A nanobody interface on a DUF1330 domain-containing protein, residue by residue

The target is a DUF1330 domain-containing protein from Robiginitomaculaceae, and the binder is a nanobody, a single antibody domain. Structures and effects alike are computed predictions, judged at the binding interface, not measurements. Residues are numbered sequentially along each chain shown, not by an antibody scheme.

Target sequence: MKRLALIAAFALAACSAADTSPSPDAVSTPDVSEAPAPIGAYMIVQGKDYAPGSLGPYAAALPPIYAKYGGRYVAFETDIDVAEGGSDYSAVIISAWPSKTAARAFWDSPEYREAIKLREGIGTFDVVIVGALPTQ

Starting nanobody: QVQLQESGGGLVQPGGSLRLSCTASESIENFLFIGWYRQISGKERELVARISMRSNKLDYSDSVKGRFTITRDNTKNTVYLQMNSLKRGDTAVYYCNAFLFEGGLLVFIWGQGTQVTVSS

This is the structural model for those sequences.
Amino acid sequence: MKRLALIAAFALAACSAADTSPSPDAVSTPDVSEAPAPIGAYMIVQGKDYAPGSLGPYAAALPPIYAKYGGRYVAFETDIDVAEGGSDYSAVIISAWPSKTAARAFWDSPEYREAIKLREGIGTFDVVIVGALPTQ
Amino acid sequence: QVQLQESGGGLVQPGGSLRLSCTASESIENFLFIGWYRQISGKERELVARISMRSNKLDYSDSVKGRFTITRDNTKNTVYLQMNSLKRGDTAVYYCNAFLFEGGLLVFIWGQGTQVTVSS
């Protein structure tokens, strides 16, 4: 039986325009912002045991390194709502990366290994890199 | 291109008061943090007070708790630092600072700074 009929039914809207060279302008939508890059991985940072604002120099060094390696923030939380457990972290920060390889390249980069010295002796940090679920 | 303009610094005697103002060129409601740092001569900049804009949480350094108060007026895009019971150790350049997101990256904006001098 025809699984293709279901796909052809969703192509119904193309039936009337399929053979007439449709204007390419219909596929150009210049007033629509570019979609965000696909997410392949997250870096999740949990930090504590530092005074507010003490990580300022460290945080200020990161944006150009993020930009170079394709990272962006997707969560930056300093007022954590603990739903369960005894978490005492002062911050949870989630960044998105194109892949685990990209996130690791950032972490191991000469720029970041220099920048991370700015938080040496300031606080306690747990950092993990996790894969994003596949998109369909 | 957010800009920050400070005012209100000056010379004051110990025990006196000053009020600093910082006005942003754009709405402050979408900032992550806005507040005040200071640089005491020969030292690194340190947090004085800040507002977490999404939660309204206030942070103060231990050295100013009970003496300084940070407030805001969103309709004027302005934050204030009321400094009471000033001490000679409060002498510093005070900087307004904002943290915000733009395109998924942190953007850090500093004012030019305003001098506060506590001296008899």

The site on the target combines a helical face (Gly56, Ala59, Ala60, Pro63, Tyr66, Ala67), strand residues (Arg72, Tyr73, Phe76, Glu77) and loops (Pro52, Gly53, Gly71, Thr78, Asp79). Much of it is hydrophobic, with charge at Arg72, Glu77 and Asp79. In the starting model, the nanobody's Leu32 and Phe33 in CDR1 meet target Phe76, CDR2 reaches the loops, and CDR3 lies across the strands and helices. Each design below is compared with the baseline, the best version so far.

1. The first design combines Arg54Lys + Gly104Arg. In the baseline, binder Arg54 in CDR2 hydrogen-bonds to the backbone of target Phe76, while Gly104 in CDR3 shares a backbone-to-backbone hydrogen bond with target Tyr73. For the nanobody in complex with its target, the pair is predicted to be an affinity-reducing change, and the baseline stays. The binder shifts, Lys54 finds no lasting partner, and Arg104 lies against target Arg72. Two positive charges so close together probably repel, though the pair does not show which replacement costs more.

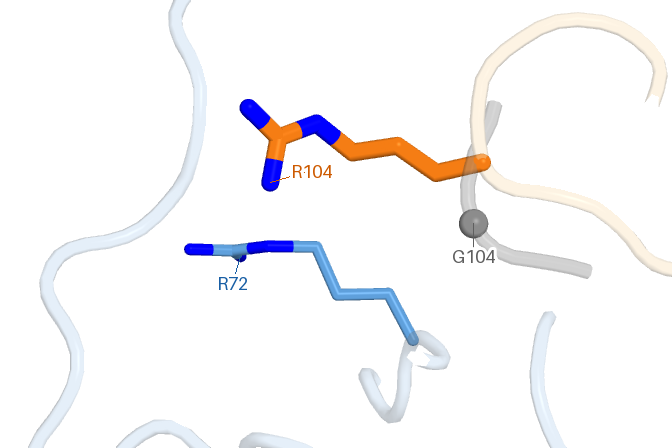
Gly104Arg beside target Arg72, with the old side chain in gray, the new one in orange and the target residue in blue; the old binder is laid onto the new pose. The close-ups each come from a single predicted structure, whose polar contacts are dashed; the discussion ignores those that don't recur across predictions.

2. The next design is Phe33Gln, in CDR1. Phe33 rests against target Phe76 and Thr78. Set against the baseline, this variant is predicted to be a far weaker binder, so Phe33 is kept. The model no longer places the interface reliably, so no new contacts can be read from it. A likely reason is that polar glutamine is a poor substitute for an aromatic ring beside Phe76.

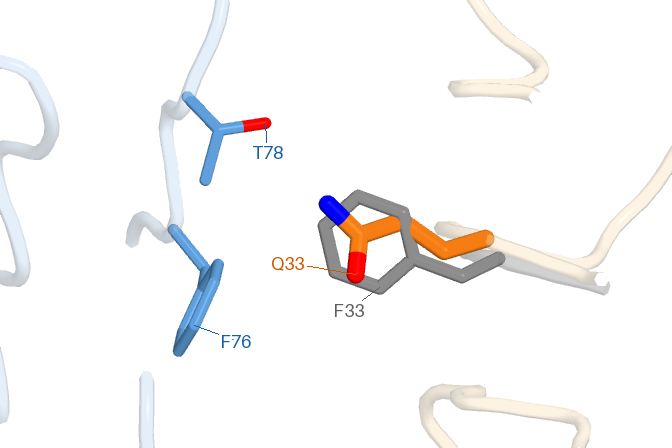
Phe33Gln, with target Phe76 and Thr78.

3. Ser52Leu + Gly104Leu changes CDR2 and CDR3 together. Ser52 only grazes target Thr78; Gly104 holds its backbone hydrogen bond with Tyr73. With both replacements, the binder is predicted to hold the target much less tightly, and the baseline is unchanged. Again the predicted placement is too uncertain to interpret. Leucine's added bulk at the glycine may crowd the loop, but the two effects cannot be separated.

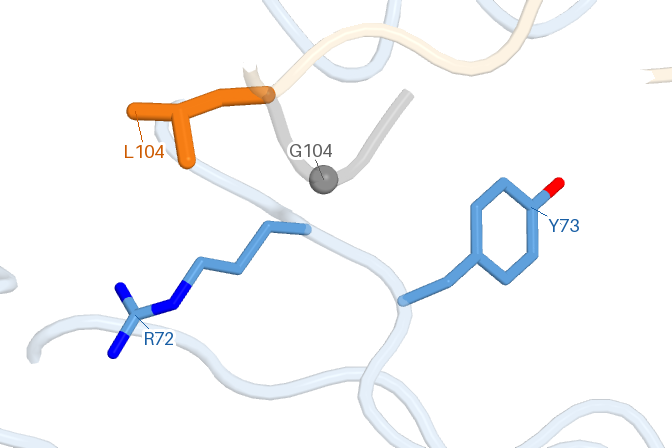
Gly104Leu near target Arg72 and Tyr73, with the variant laid onto the earlier design's pose.

4. Arg50Thr alters a CDR2 residue that makes slight contact with target Pro52 and Gly53. In the complex, it is predicted to be an affinity-reducing change and is not carried forward. Thr50 still grazes Gly53, but the binder shifts: Leu47 moves from Pro52 and Gly53 to Ser54, Asp59 leaves Pro52, and Phe33 and Tyr37 pick up new contacts with the loop. The shorter side chain probably supports this edge less well.

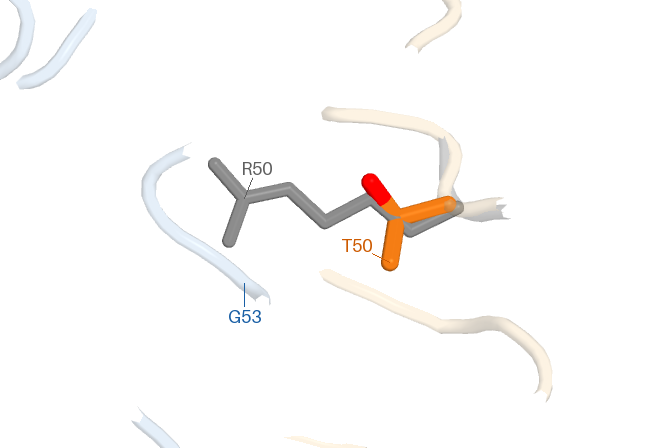
Arg50Thr beside target Gly53, with the old binder laid onto the new pose.

5. Leu106Phe exchanges one hydrophobic CDR3 residue for a larger, aromatic one. Leu106 sits against target Tyr73 and Phe76. Compared with the baseline, the variant is predicted to be a weaker binder, and Leu106 remains. Phe106 touches the same two residues, and Phe99 gains contact with Phe76, but Gly104 loses its backbone hydrogen bond with Tyr73. The larger ring may disturb the loop around it.

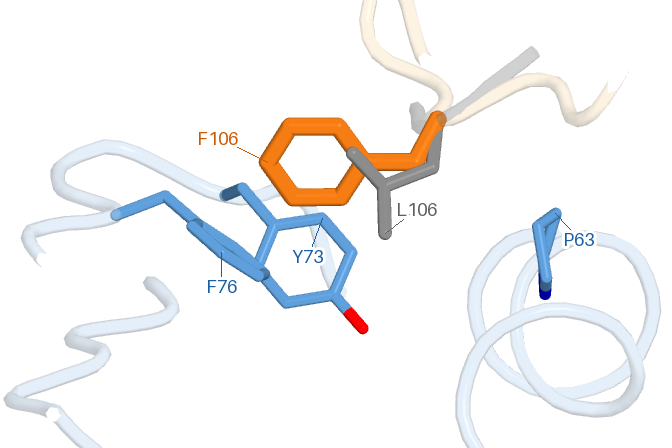
Leu106Phe, with target Pro63, Tyr73 and Phe76.

6. Phe99Tyr adds a hydroxyl group to a CDR3 ring that has no lasting contact with the target. With this replacement, the binder is predicted to hold the target more tightly, and Tyr99 enters the baseline. The new side chain makes only light contact with target Gly56. Tyrosine's more polar character may suit a partly exposed position, but the contacts alone do not account for the gain.

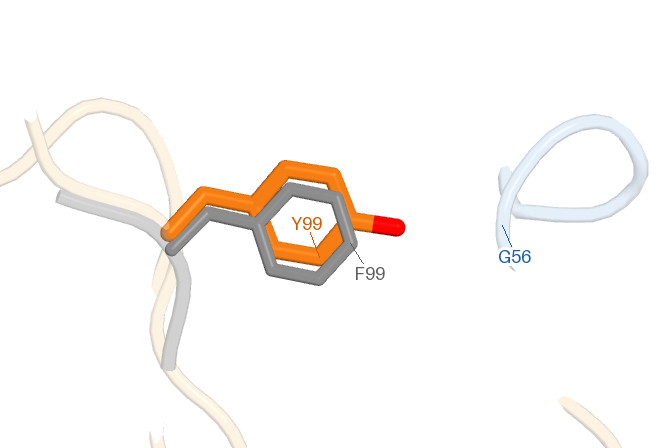
Phe99Tyr beside target Gly56.

7. Phe33Tyr + Ser52Gln returns to two positions already tested, now with Tyr99 present. Phe33 still meets target Phe76 and Thr78, and Ser52 just reaches Thr78. In the complex, the pair is predicted to be an affinity-reducing change, so neither replacement is kept. Gln52 gains a hydrogen bond to Thr78, while Tyr33 touches Phe76 and Thr78 only lightly. The looser packing at Phe76 may outweigh the new polar contact.

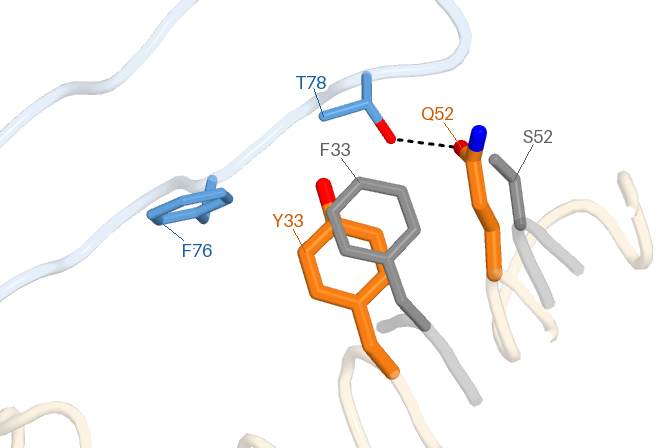
Phe33Tyr and Ser52Gln, with target Phe76 and Thr78.

8. Arg54Ser is tested alone. In the current baseline, Arg54 only skims target Glu77. Measured against that baseline, the variant is predicted to be an equivalent binder, and Arg54 is retained. Ser54 has no lasting contact with the target. Losing so slight a contact would be expected to cost little, which fits the result.

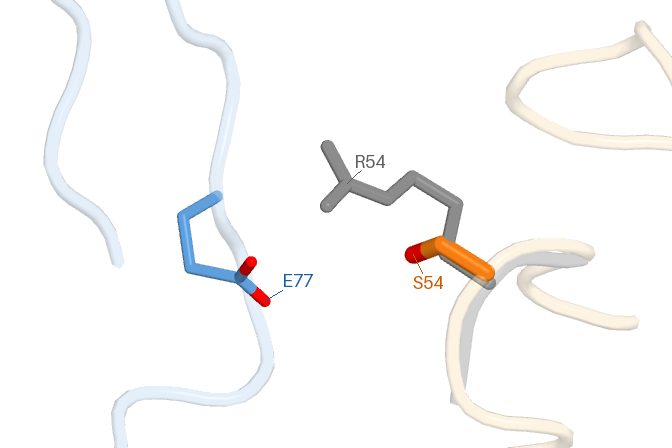
Arg54Ser near target Glu77.

9. Gly103Gln + Gly104Met fills out two neighboring glycines in CDR3. Gly103 lies lightly against target Arg72, and Gly104 makes the backbone hydrogen bond with Tyr73. With this pair, the binder is predicted to hold the target less tightly, and both glycines stay. Yet Met104 keeps that hydrogen bond and adds contact with Arg72, while Arg54 regains its hydrogen bond to the backbone of Phe76. Gln103 finds no lasting partner. These contacts do not explain the loss.

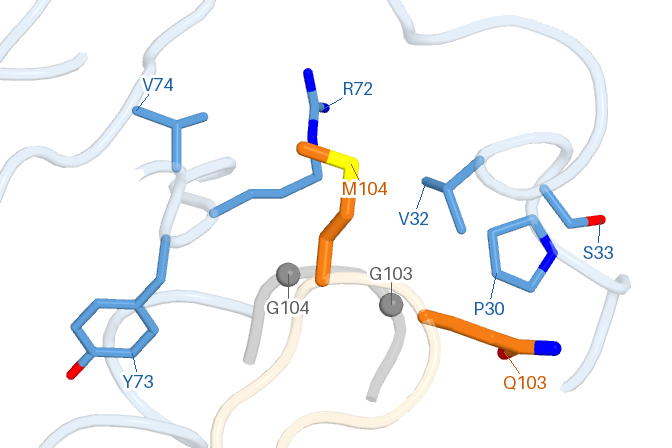
Gly104Met and Gly103Gln, with target Pro30, Val32, Ser33, Arg72, Tyr73 and Val74.

10. Leu32Arg + Leu105Met joins a CDR1 change to one in CDR3. Leu32 rests on target Phe76, and Leu105 on Tyr66. For the complex, the pair is predicted to be a strongly affinity-reducing change, and the baseline stands. Arg32 hydrogen-bonds to the backbone of Phe76, and Met105 reaches both Tyr66 and Ala67, but the binder shifts and Ser55 loses Asp79. Placing a charge where a hydrophobic side chain sat is a plausible cause, though the pair leaves this unproven.

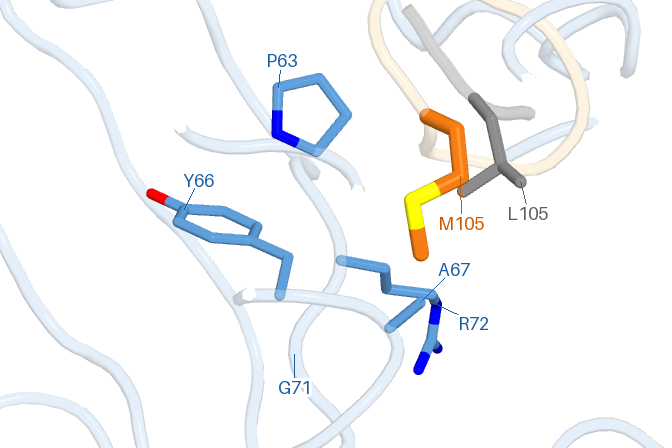
Leu105Met, with target Pro63, Tyr66, Ala67, Gly71 and Arg72; the old binder is laid onto the new pose.

11. Arg50Val + Ser55Asn changes two CDR2 residues. Arg50 lightly touches target Pro52 and Gly53, and Ser55 sits against Asp79. Beside the baseline, this variant is predicted to be a far weaker binder and is set aside. Locally the contacts look good: Val50 packs against Pro52, and Asn55 keeps Asp79 while hydrogen-bonding to the backbone of Thr78. However, the binder shifts, costing Leu47 its contact with Pro52 and Leu105 its contact with Tyr66. Those losses may matter more than the local gains.

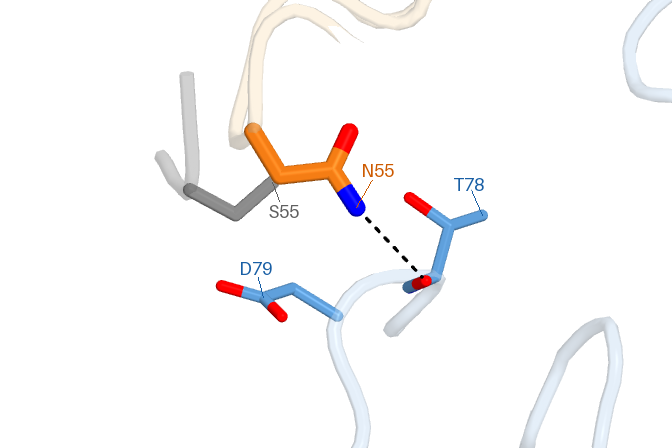
Ser55Asn, with target Thr78 and Asp79.

12. Leu32Ile + Leu106Arg changes two hydrophobic positions. Leu32 covers target Phe76, and Leu106 rests on Tyr73. With both replacements, the binder is predicted to hold the target much less tightly, so both leucines remain. The modelled placement is unreliable, leaving no contacts to compare. Charged arginine is probably a poor fit for the hydrophobic place of Leu106, but the share due to Ile32 is unknown.

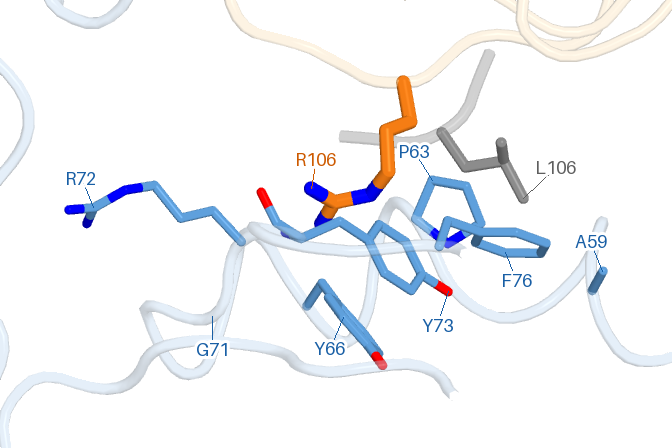
Leu106Arg, with target Ala59, Pro63, Tyr66, Gly71, Arg72, Tyr73 and Phe76; the variant is laid onto the earlier design's pose.

13. Glu29Ser + Phe101Asn pairs a CDR1 residue that has no lasting contact with a CDR3 residue that packs against target Tyr73 and Phe76. In the complex, the pair is predicted to be an affinity-enhancing change, and both replacements join the baseline. Neither new side chain holds the target steadily. Instead, Arg54 hydrogen-bonds to the backbone of Phe76, Tyr99 packs against Phe76, and Phe108 reaches Gly56. Removing the bulky Phe101 may make room for these contacts, but the separate contributions are unknown.

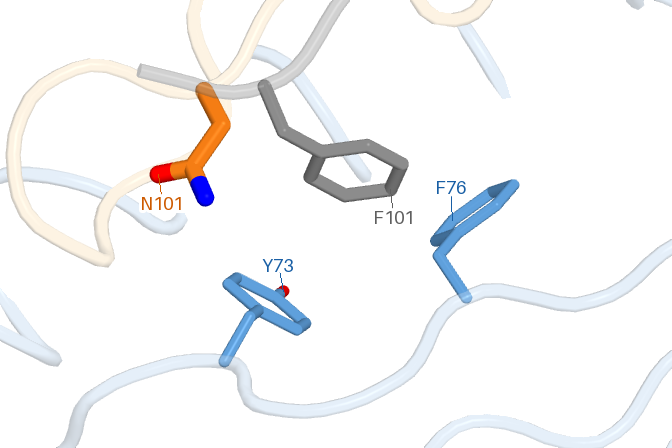
Phe101Asn, with target Tyr73 and Phe76.

14. Phe33Tyr + Met53Ile tries tyrosine at position 33 again, with a different partner. Phe33 meets target Phe76 and Thr78; Met53, in CDR2, has no lasting contact. Relative to the baseline, the variant is predicted to be a stronger binder, and both replacements are carried forward. Tyr33 keeps its packing on Phe76 but not on Thr78, and Ile53 still touches nothing steadily. Tyrosine preserves the aromatic ring, yet the contacts do not explain the improvement or show which replacement brings it.

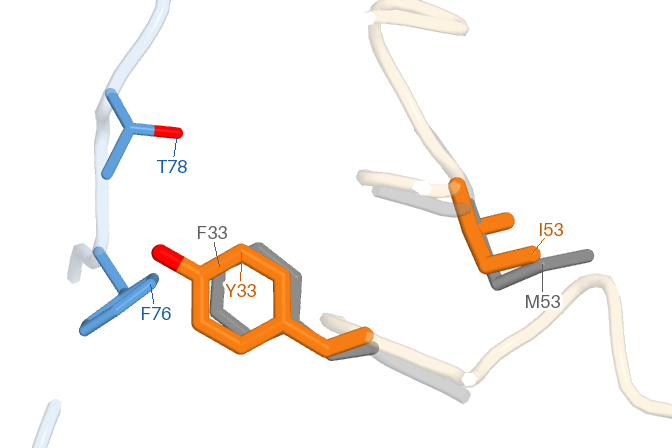
Phe33Tyr and Met53Ile, with target Phe76 and Thr78.

15. Arg50Asn + Asp59Glu changes two CDR2 residues that both pack against target Pro52. With this pair, the binder is predicted to hold the target less tightly, and the baseline remains. Glu59 keeps its contact, but Asn50 loses its own. The binder shifts, Tyr33 hydrogen-bonds to Thr78, and Lys57 forms a salt bridge with Asp79. Shorter asparagine may simply fail to reach Pro52, a loss the new polar contacts do not appear to offset.

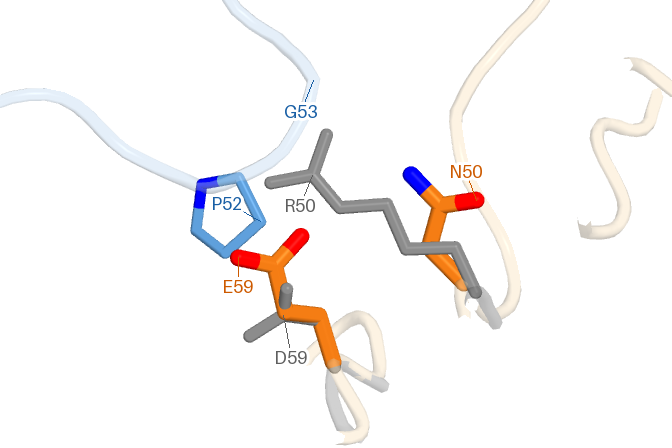
Asp59Glu and Arg50Asn, with target Pro52 and Gly53.

16. Arg54Lys + Phe108Leu changes two well-engaged residues. Arg54 hydrogen-bonds to the backbone of target Phe76 and forms a salt bridge with Glu77; Phe108 packs against Gly56, Ala59 and Ala60. For the complex, the pair is predicted to be a strongly affinity-reducing change, and neither replacement is kept. Lys54 has no lasting contact, and Leu108 retains only Ala60. The binder shifts, and Leu32, Arg50 and Tyr99 also lose their packing. Leucine's lack of a broad aromatic ring may contribute, but the pair does not isolate it.

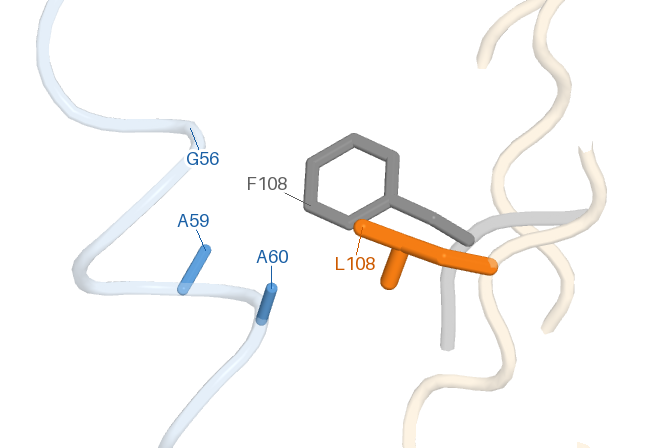
Phe108Leu, with target Gly56, Ala59 and Ala60.

The overall best is therefore the design from paragraph 14, which carries Glu29Ser, Phe33Tyr, Met53Ile, Phe99Tyr and Phe101Asn. It is predicted to bind far more strongly than the starting nanobody, with a confidently modelled interface.

Final nanobody: QVQLQESGGGLVQPGGSLRLSCTASESISNFLYIGWYRQISGKERELVARISIRSNKLDYSDSVKGRFTITRDNTKNTVYLQMNSLKRGDTAVYYCNAYLNEGGLLVFIWGQGTQVTVSS

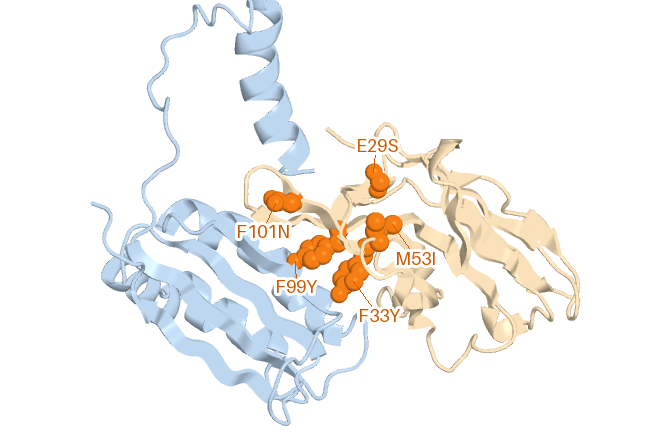
The whole final complex, with the target in pale blue, the binder in pale orange and the side chains that differ from the start as orange spheres.

What this target wants from a binder, as far as the predictions show, is a hydrophobic core with a few well-placed polar anchors. Around target Phe76 and Tyr73, they favor leucine at binder positions 32 and 106 and an aromatic residue at 33. Glutamine at 33 and phenylalanine at 106 are each unfavorable alone; arginine at 32 or 106 appears only in poor pairs. Tyrosine at 99 is favored on its own, while asparagine at 101 is supported only alongside Glu29Ser. On the helical face, Leu105 and Phe108 supply the hydrophobic contacts, and aromatic bulk at 108 looks worth keeping.

At the edges, the predictions favor arginine at 50, near Pro52; every design that replaces it fares worse, though only threonine is tested alone. Arg54 can anchor to Phe76's backbone and Glu77, but serine costs little when that anchor is absent. Glycine at 104 is the safest choice for pairing with Tyr73, since every design with a larger residue there fares worse, always with a second change. Above all, the predictions advise against judging a replacement by its new contacts alone: a local gain can accompany a shift that weakens the rest of the interface.